# Designing a minibinder against a manganese transport regulator

Our target was the manganese transport regulator from Bacillota.

Target sequence: MLSPSLEDYLEEIYRFSLNNDVVRVSDIAACLGVTMPSVNNAIRKLSSENYLVYKKYRELVLTDKGRKLGHFLVKRNSILQRFLYVIDSSCDIKAETEAMEHYLSIPTIWAIESLVDFFELNDECAQQFLKHSQKRKQQGLGLVDGYEK

Starting minibinder: SMSEEDKRRKEKIIELLRKGDEFKAYVEAQILVERLIENIKMSEEELKKALEALKKEKKQMEKEGKKGTLAYEIVQEAIVAVRLRLEELEEEKQ

In silico complex, binder last:
Amino acid sequence: MLSPSLEDYLEEIYRFSLNNDVVRVSDIAACLGVTMPSVNNAIRKLSSENYLVYKKYRELVLTDKGRKLGHFLVKRNSILQRFLYVIDSSCDIKAETEAMEHYLSIPTIWAIESLVDFFELNDECAQQFLKHSQKRKQQGLGLVDGYEK
Amino acid sequence: SMSEEDKRRKEKIIELLRKGDEFKAYVEAQILVERLIENIKMSEEELKKALEALKKEKKQMEKEGKKGTLAYEIVQEAIVAVRLRLEELEEEKQ
């Protein structure tokens, strides 16, 4: 099982590979805003677990194992972003997704996907939920936020 | 062909872009692409045609200096969604 950091690297490598014919270490460093040594360290660890191979001229090639996991990681990210949107969260959706995605169990991800699918297929239900959500916010109903320091 | 719900979602994306609500527009665009792929049950042939059209659009945007814009990011994510579905179809053949 990969650490959250290594999942983020694999996800980005996979996502980049779907948009580009060649994936280079420098491409990933630029995409993530990190140093080449940091990318190389992640690549070494991913390669040691057979998710990818490092080719000449700093090219990266995903193995079947890497593509399979990358596929899951990209879909998980998409599902969770859409989840936060459809439940009317006022959060920074990208940031909140990154913060939580590594820690959800498979059964929870499946349940979330089902909820997202239901709302996306049933606009009347989605609109009723939005009205309900806005009413609750106006009335100050809900869990008291105790996350302040 | 697009459903009435899909047409309304496209109009919502345009409205969100006019308002400058880029993250909501981005997420709505992701939803639209996923629903088109799933609801139409696009054939492998249709997906390949969509992929080539998206690649052409991406290259045109690059020539216009639009790399890094929200519109460019939406196209990139659409390519991702189409290629993910194509990989699923290829695995189903095995």
């Amino acid at each position: 099982m990969l650490s959250p950091s290594l999942e983020d690297y694999l996800e980005e490598i996979y996502r980049f590979s779907l948009n580009n014919d060649v994936v280079r270490v420098s491409d990933i460093a630029a995409c993530l805003g990190v140093t080449m040594p940091s990318v190389n360290n992640a690549i070494r660890k991913l390669s040691s677990e057979n998710y990818l191979v490092y080719k000449k001229y700093r090219e990266l090639v995903l193995t079947d194992k890497g593509r399979k996991l990358g596929h899951f990681l990209v879909k998980r990210n998409s599902i969770l972003q859409r989840f936060l949107y459809v439940i009317d969260s006022s959060c920074d959706i990208k940031a909140e997704t990154e913060a939580m995605e590594h820690y959800l169990s498979i059964p929870t991800i499946w349940a979330i996907e089902s909820l997202v699918d239901f709302f996306e297929l049933n606009d009347e239900c989605a609109q009723q939920f939005l009205k309900h959500s806005q009413k609750r916010k106006q009335q100050g109903l809900g869990l008291v936020d105790g996350y302040e320091k | 062909s697009m459903s009435e719900e899909d047409k309304r979602r496209k109009e919502k994306i345009i409205e969100l872009l006019r308002k400058g609500d880029e993250f909501k527009a981005y997420v709505e665009a992701q939803i639209l692409v996923e629903r088109l792929i799933e609801n139409i049950k696009m054939s492998e042939e249709e997906l390949k045609k969509a992929l080539e059209a998206l690649k052409k659009e991406k290259k045109q945007m690059e020539k216009e200096g639009k790399k890094g814009t929200l519109a460019y990011e939406i196209v990139q994510e659409a390519i991702v969604a189409v290629r993910l579905r194509l990989e699923e179809l290829e695995e189903e053949k095995q």

All the structures and binding effects that follow were predicted by computation, and none was measured.

## Trial 1: positions 28 and 84

We began with two binder substitutions, E to R at position 28 and L to S at position 84. The pair was predicted to bind more weakly than the starting design, which remained our reference. In helix 2, R28 kept the hydrogen bond and packing that E28 had with target Y85. In helix 4, L84 had nestled against target Y14, L18 and H71, whereas the small, polar serine only grazed them. That lost packing was the likelier cause, though the substitutions were not tested separately.

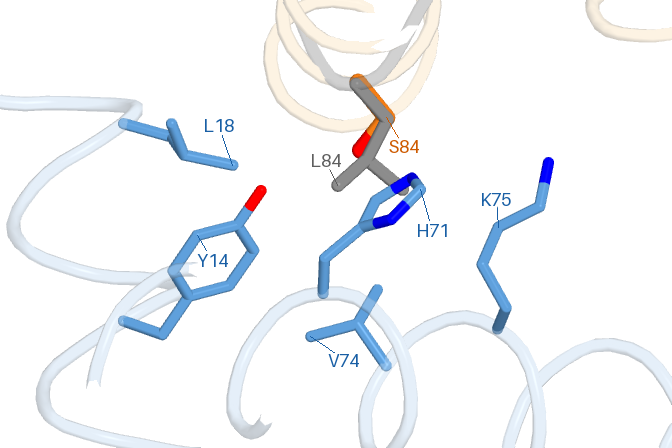
Binder L to S at position 84 near target Y14, L18 and H71, with the old side chain gray, the new one orange and target residues blue. Each close-up shows one of several predicted models, with close polar atoms joined by dashes; a bond that most other predictions lack is treated as absent in the text.

## Trial 2: position 80

Next came V to W at position 80, and predicted binding was far weaker. This helix 4 valine had rested against target L18. With tryptophan, the binder could not be placed reliably, so we had no new contacts to read. The large ring probably needed more room than the site offered, and valine stayed.

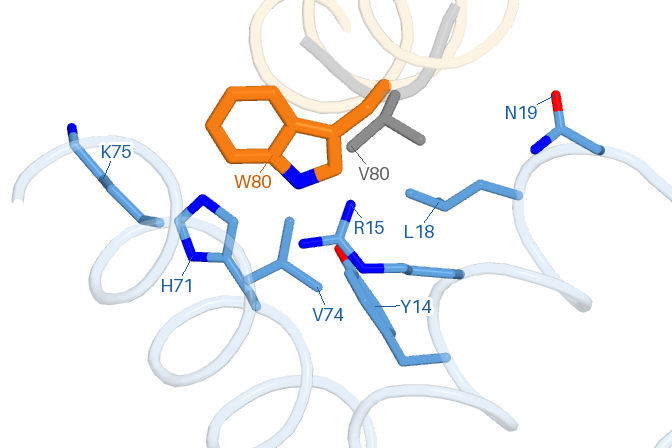
Binder V to W at position 80, with target R15, L18 and N19 among the residues shown.

## Trial 3: position 73

Changing E to Q at position 73 left predicted binding about the same. The helix 4 glutamate had formed a salt bridge with target K94, while the neutral glutamine found no lasting partner. Apparently that bridge was worth little, as is common for charge pairs exposed to water. The reference was unchanged.

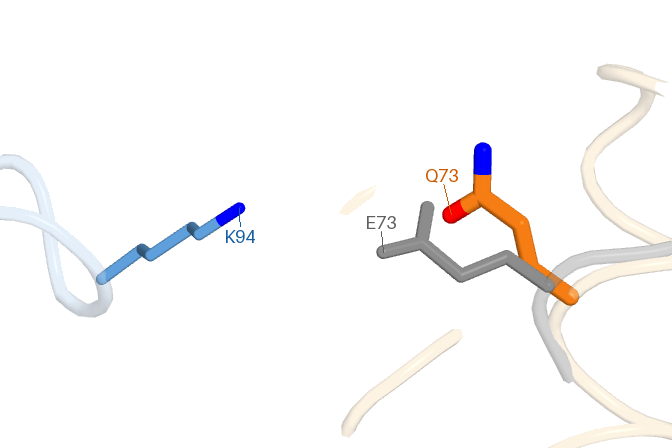
Binder E to Q at position 73, beside target K94.

## Trial 4: position 88

With E to F at position 88, the binder was predicted to bind more weakly. Late in helix 4, E88 had lain against target H71, hydrogen-bonded to it and formed a salt bridge with target K75. Phenylalanine could supply neither polar interaction and made no consistent contact in their place. This charged residue seemed to matter, and we kept it.

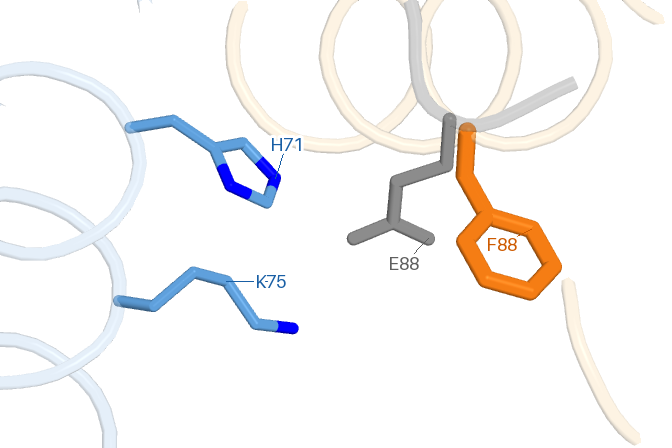
Binder E to F at position 88, with target H71 and K75.

## Trial 5: position 24

The substitution of K to F at position 24 gave far weaker predicted binding and was dropped. In helix 2, K24 had leaned on target Y85. You might expect one aromatic ring to welcome another, but no dependable model of the complex emerged. Perhaps the flexible lysine fitted where a rigid ring could not.

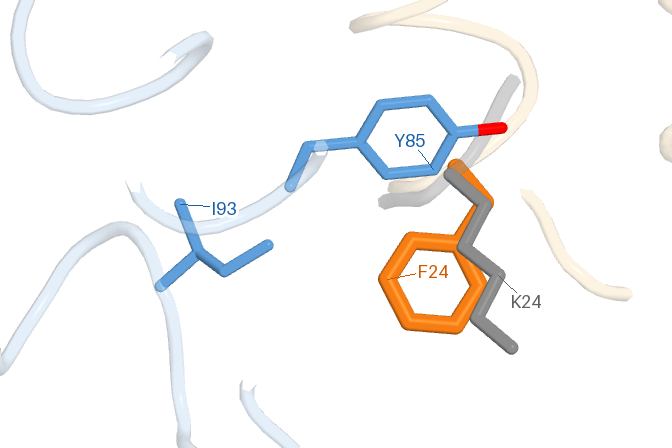
Binder K to F at position 24, near target Y85 and I93.

## Trial 6: position 87

After E to R at position 87, the design was expected to bind far more weakly, so glutamate stayed. From helix 4, E87 had hydrogen-bonded to target Y14. Arginine is longer, opposite in charge and unable to accept that hydrogen bond. Any of these could have mattered, but the modelled arrangement was too uncertain to tell us which.

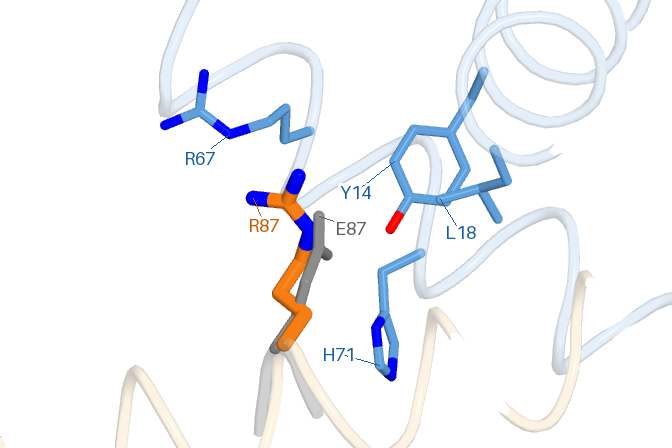
Binder E to R at position 87, with target Y14, L18, R67 and H71.

## Trial 7: positions 79 and 84

This trial combined I to M at position 79 with L to I at position 84, and the result was predicted to bind more weakly. In helix 4, M79 still met target N19, but binder K58 lost a hydrogen bond to that residue and binder Q76 no longer lay against it. Meanwhile I84 kept target L18 and H71 but lost Y14, perhaps because isoleucine carries its bulk closer to the backbone. Either substitution could have been responsible, and neither was kept.

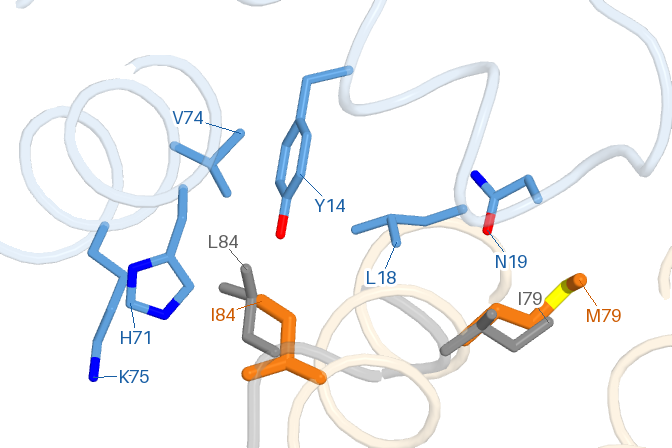
Binder I to M at position 79 and L to I at position 84, with target Y14, L18, N19 and H71.

## Trial 8: position 27

For V to L at position 27, predicted binding hardly moved. The helix 2 valine had fitted among target R82, Y85 and I93, while leucine retained only Y85. The contacts did not explain why that loss cost so little. We stayed with valine.

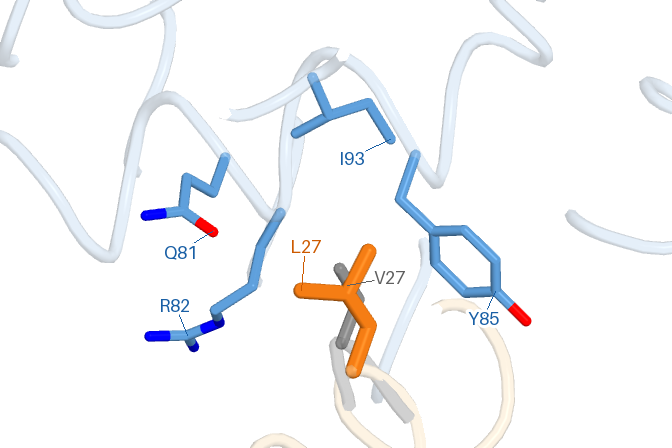
Binder V to L at position 27, with target Q81, R82, Y85 and I93.

## Trial 9: position 79

On its own, I to T at position 79 was predicted to make the binder bind more weakly. Threonine still touched target N19, but the backbone hydrogen bond between binder Q76 and N19 disappeared. Farther away, binder R35 traded its bond to the target E120 backbone for salt bridges with D117 and E120, while approaching the like-charged target R82. Isoleucine may have had the shape to keep the N19 contacts aligned, and it remained in the reference.

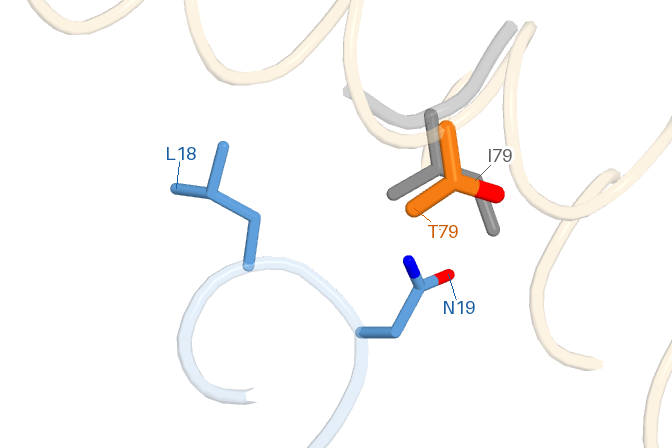
Binder I to T at position 79, beside target L18 and N19.

## Trial 10: positions 31 and 73

Together, I to R at position 31 and E to F at position 73 were predicted to bind far more weakly, and both were discarded. In helix 2, I31 had sat among target R82, Y85 and E120, while E73 had paired with target K94. The new complex could not be modelled with any certainty. Since that salt bridge had seemed dispensable in trial 3, a long, positive side chain beside target R82 was a natural suspect, but the phenylalanine could not be ruled out.

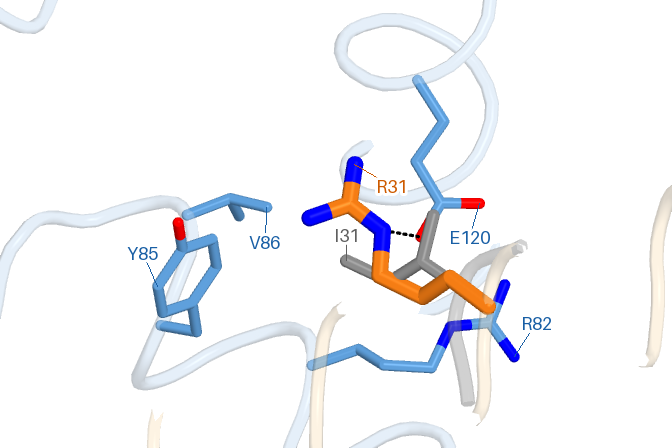
Binder I to R at position 31, with target R82, Y85, V86 and E120.

## Trial 11: position 84

With L to M at position 84, the design was predicted to bind more tightly. Methionine kept leucine's contacts with target Y14, L18 and H71 and also reached V74 and K75. Nearby, binder E87 settled against target Y14. A longer, flexible hydrophobic side chain seemed to fill this patch better, consistent with the reduced contact we saw for serine and isoleucine. This became the reference.

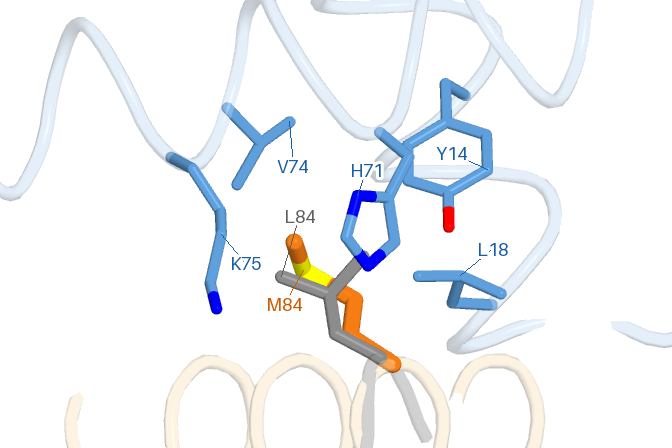
Binder L to M at position 84, with target Y14, L18, H71, V74 and K75.

## Trial 12: position 34

Substituting E to H at position 34 gave a binder predicted to bind more tightly, and we carried it forward. In the reference, this helix 2 glutamate had only brushed target R82, whereas histidine lay against it. Binder Q30 also gained hydrogen bonds to target S78 and Q81, and binder E38 no longer sat near the like-charged target D117. The ring may have offered arginine a better surface, although the neighbouring adjustments could have shared the credit.

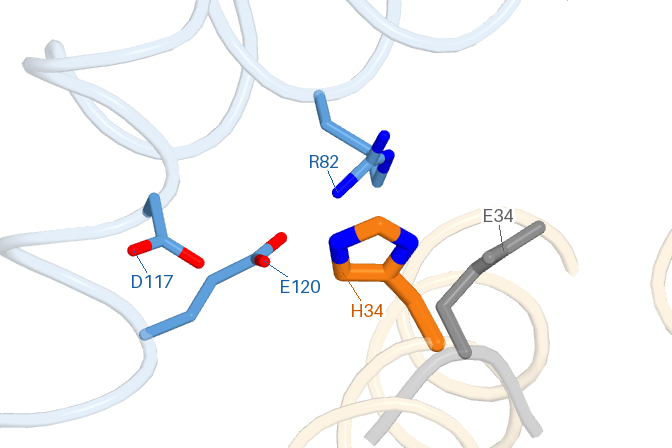
Binder E to H at position 34, with target R82, D117 and E120.

## Trial 13: position 23

Then came F to Q at position 23, for which predicted binding was tighter. The helix 2 phenylalanine had rested on target I93 and K94. Glutamine stayed against K94 and added hydrogen bonds to target D92 and the backbone of I93 and K94. Binder V27 gained contact with target Q81 and I93, although binder Q30 lost its bond to Q81 and M84 eased off target L18. This stretch of the target apparently offered polar partners that a phenyl ring could not use. Q23 joined the reference.

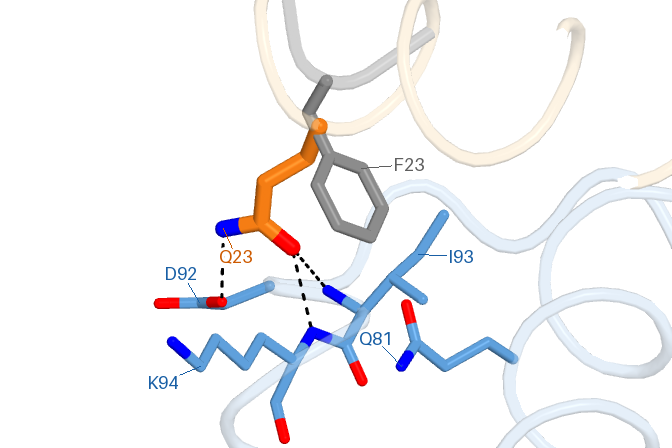
Binder F to Q at position 23, with target Q81, D92, I93 and K94.

## Trial 14: position 58

The design with K to A at position 58 was predicted to bind more weakly. Reaching from helix 3, K58 had hydrogen-bonded to both the side chain and backbone of target N19. Alanine could do neither, and binder Q76 and I79 lost their contacts with N19 too. The lysine seemed to support that whole cluster, so it was retained.

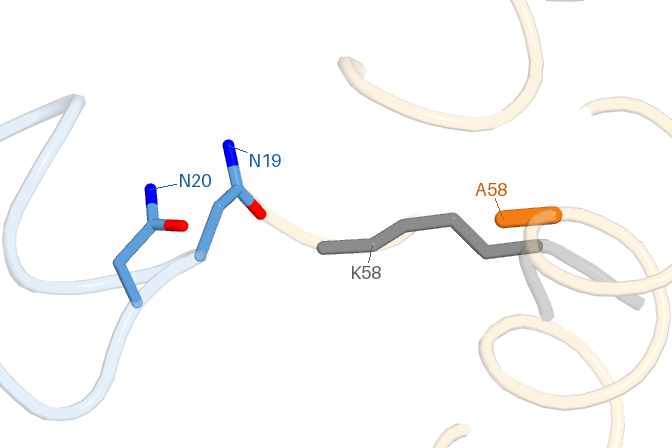
Binder K to A at position 58, near target N19 and N20.

## Trial 15: positions 6 and 39

The pairing of D to T at position 6 with N to H at position 39 was predicted to bind more tightly and became the reference. Position 6, in helix 1, had no persistent target contact before or after, and position 39, in helix 2, only skimmed target L121 either way. The differences lay elsewhere. Binder R8 and R35 settled against target D123 and L121, respectively, and binder R9 replaced R35 in bonding to the target E120 backbone. Binder E5 also left the like-charged target D123. The benefit was probably indirect, and we could not assign it to either substitution.

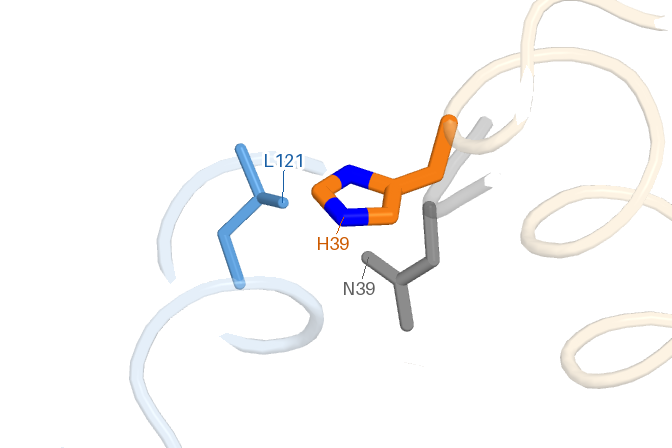
Binder N to H at position 39, near target L121.

## Trial 16: positions 30 and 80

With Q to M at position 30 and V to I at position 80, the design was predicted to bind about as tightly as the reference. In helix 2, Q30 had by now only faint contact with target S78 and Q81, and methionine rested against S78. I80 touched target R15 and L18 just as valine had, suggesting room for a modest increase in size. Neither substitution was adopted.

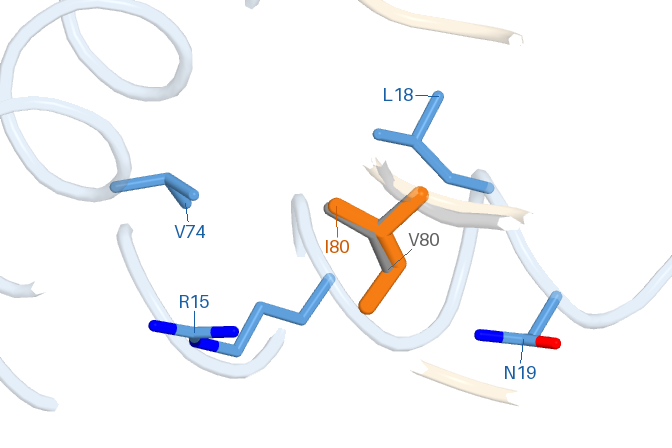
Binder V to I at position 80, with target R15, L18, N19 and V74.

## What this target wants from a binder

The best design came from trial 15 and was predicted to bind far more tightly than the start. It carried the new residues T6, Q23, H34, H39 and M84.

Final sequence: SMSEETKRRKEKIIELLRKGDEQKAYVEAQILVHRLIEHIKMSEEELKKALEALKKEKKQMEKEGKKGTLAYEIVQEAIVAVRMRLEELEEEKQ

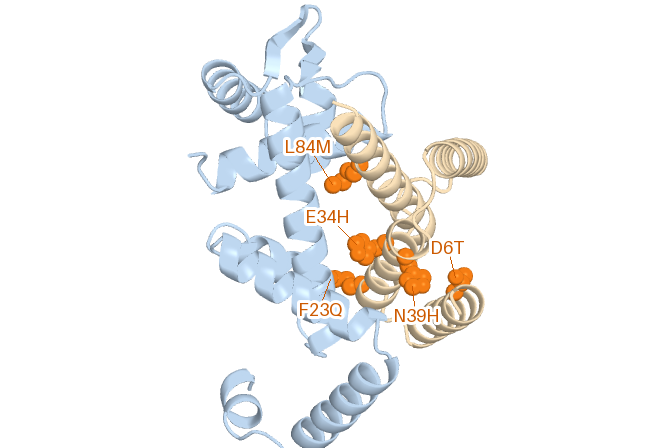
The whole final complex, with the target pale blue, the binder pale orange and the side chains that differ from the start as orange spheres.

So what did the predictions favor? Binder helices 2 and 4 carried most of the interface. On helix 4, they favored a compact hydrophobic residue at position 80 against target R15 and L18, and a long, flexible one at 84 stretching from target Y14 to K75. Beside these, they favored glutamates at 87 and 88 for target Y14, H71 and K75. Target N19 was best served by binder K58 and I79, together with Q76.

On helix 2, the predictions favored a hydrogen-bonding side chain at 23 for target D92 to K94, and histidine at 34 against target R82. Binder K24, V27, E28 and I31 surrounded target Y85, with leucine tolerated at 27. Binder R8, R9 and R35 added contacts around target E120 to D123, though they were never substituted.

The predictions argued against large aromatic rings at binder positions 24, 80 and 88, arginine at 87, threonine at 79 and alanine at 58. Less certainly, since they came in pairs, they also disfavored arginine at 31 and serine or isoleucine at 84.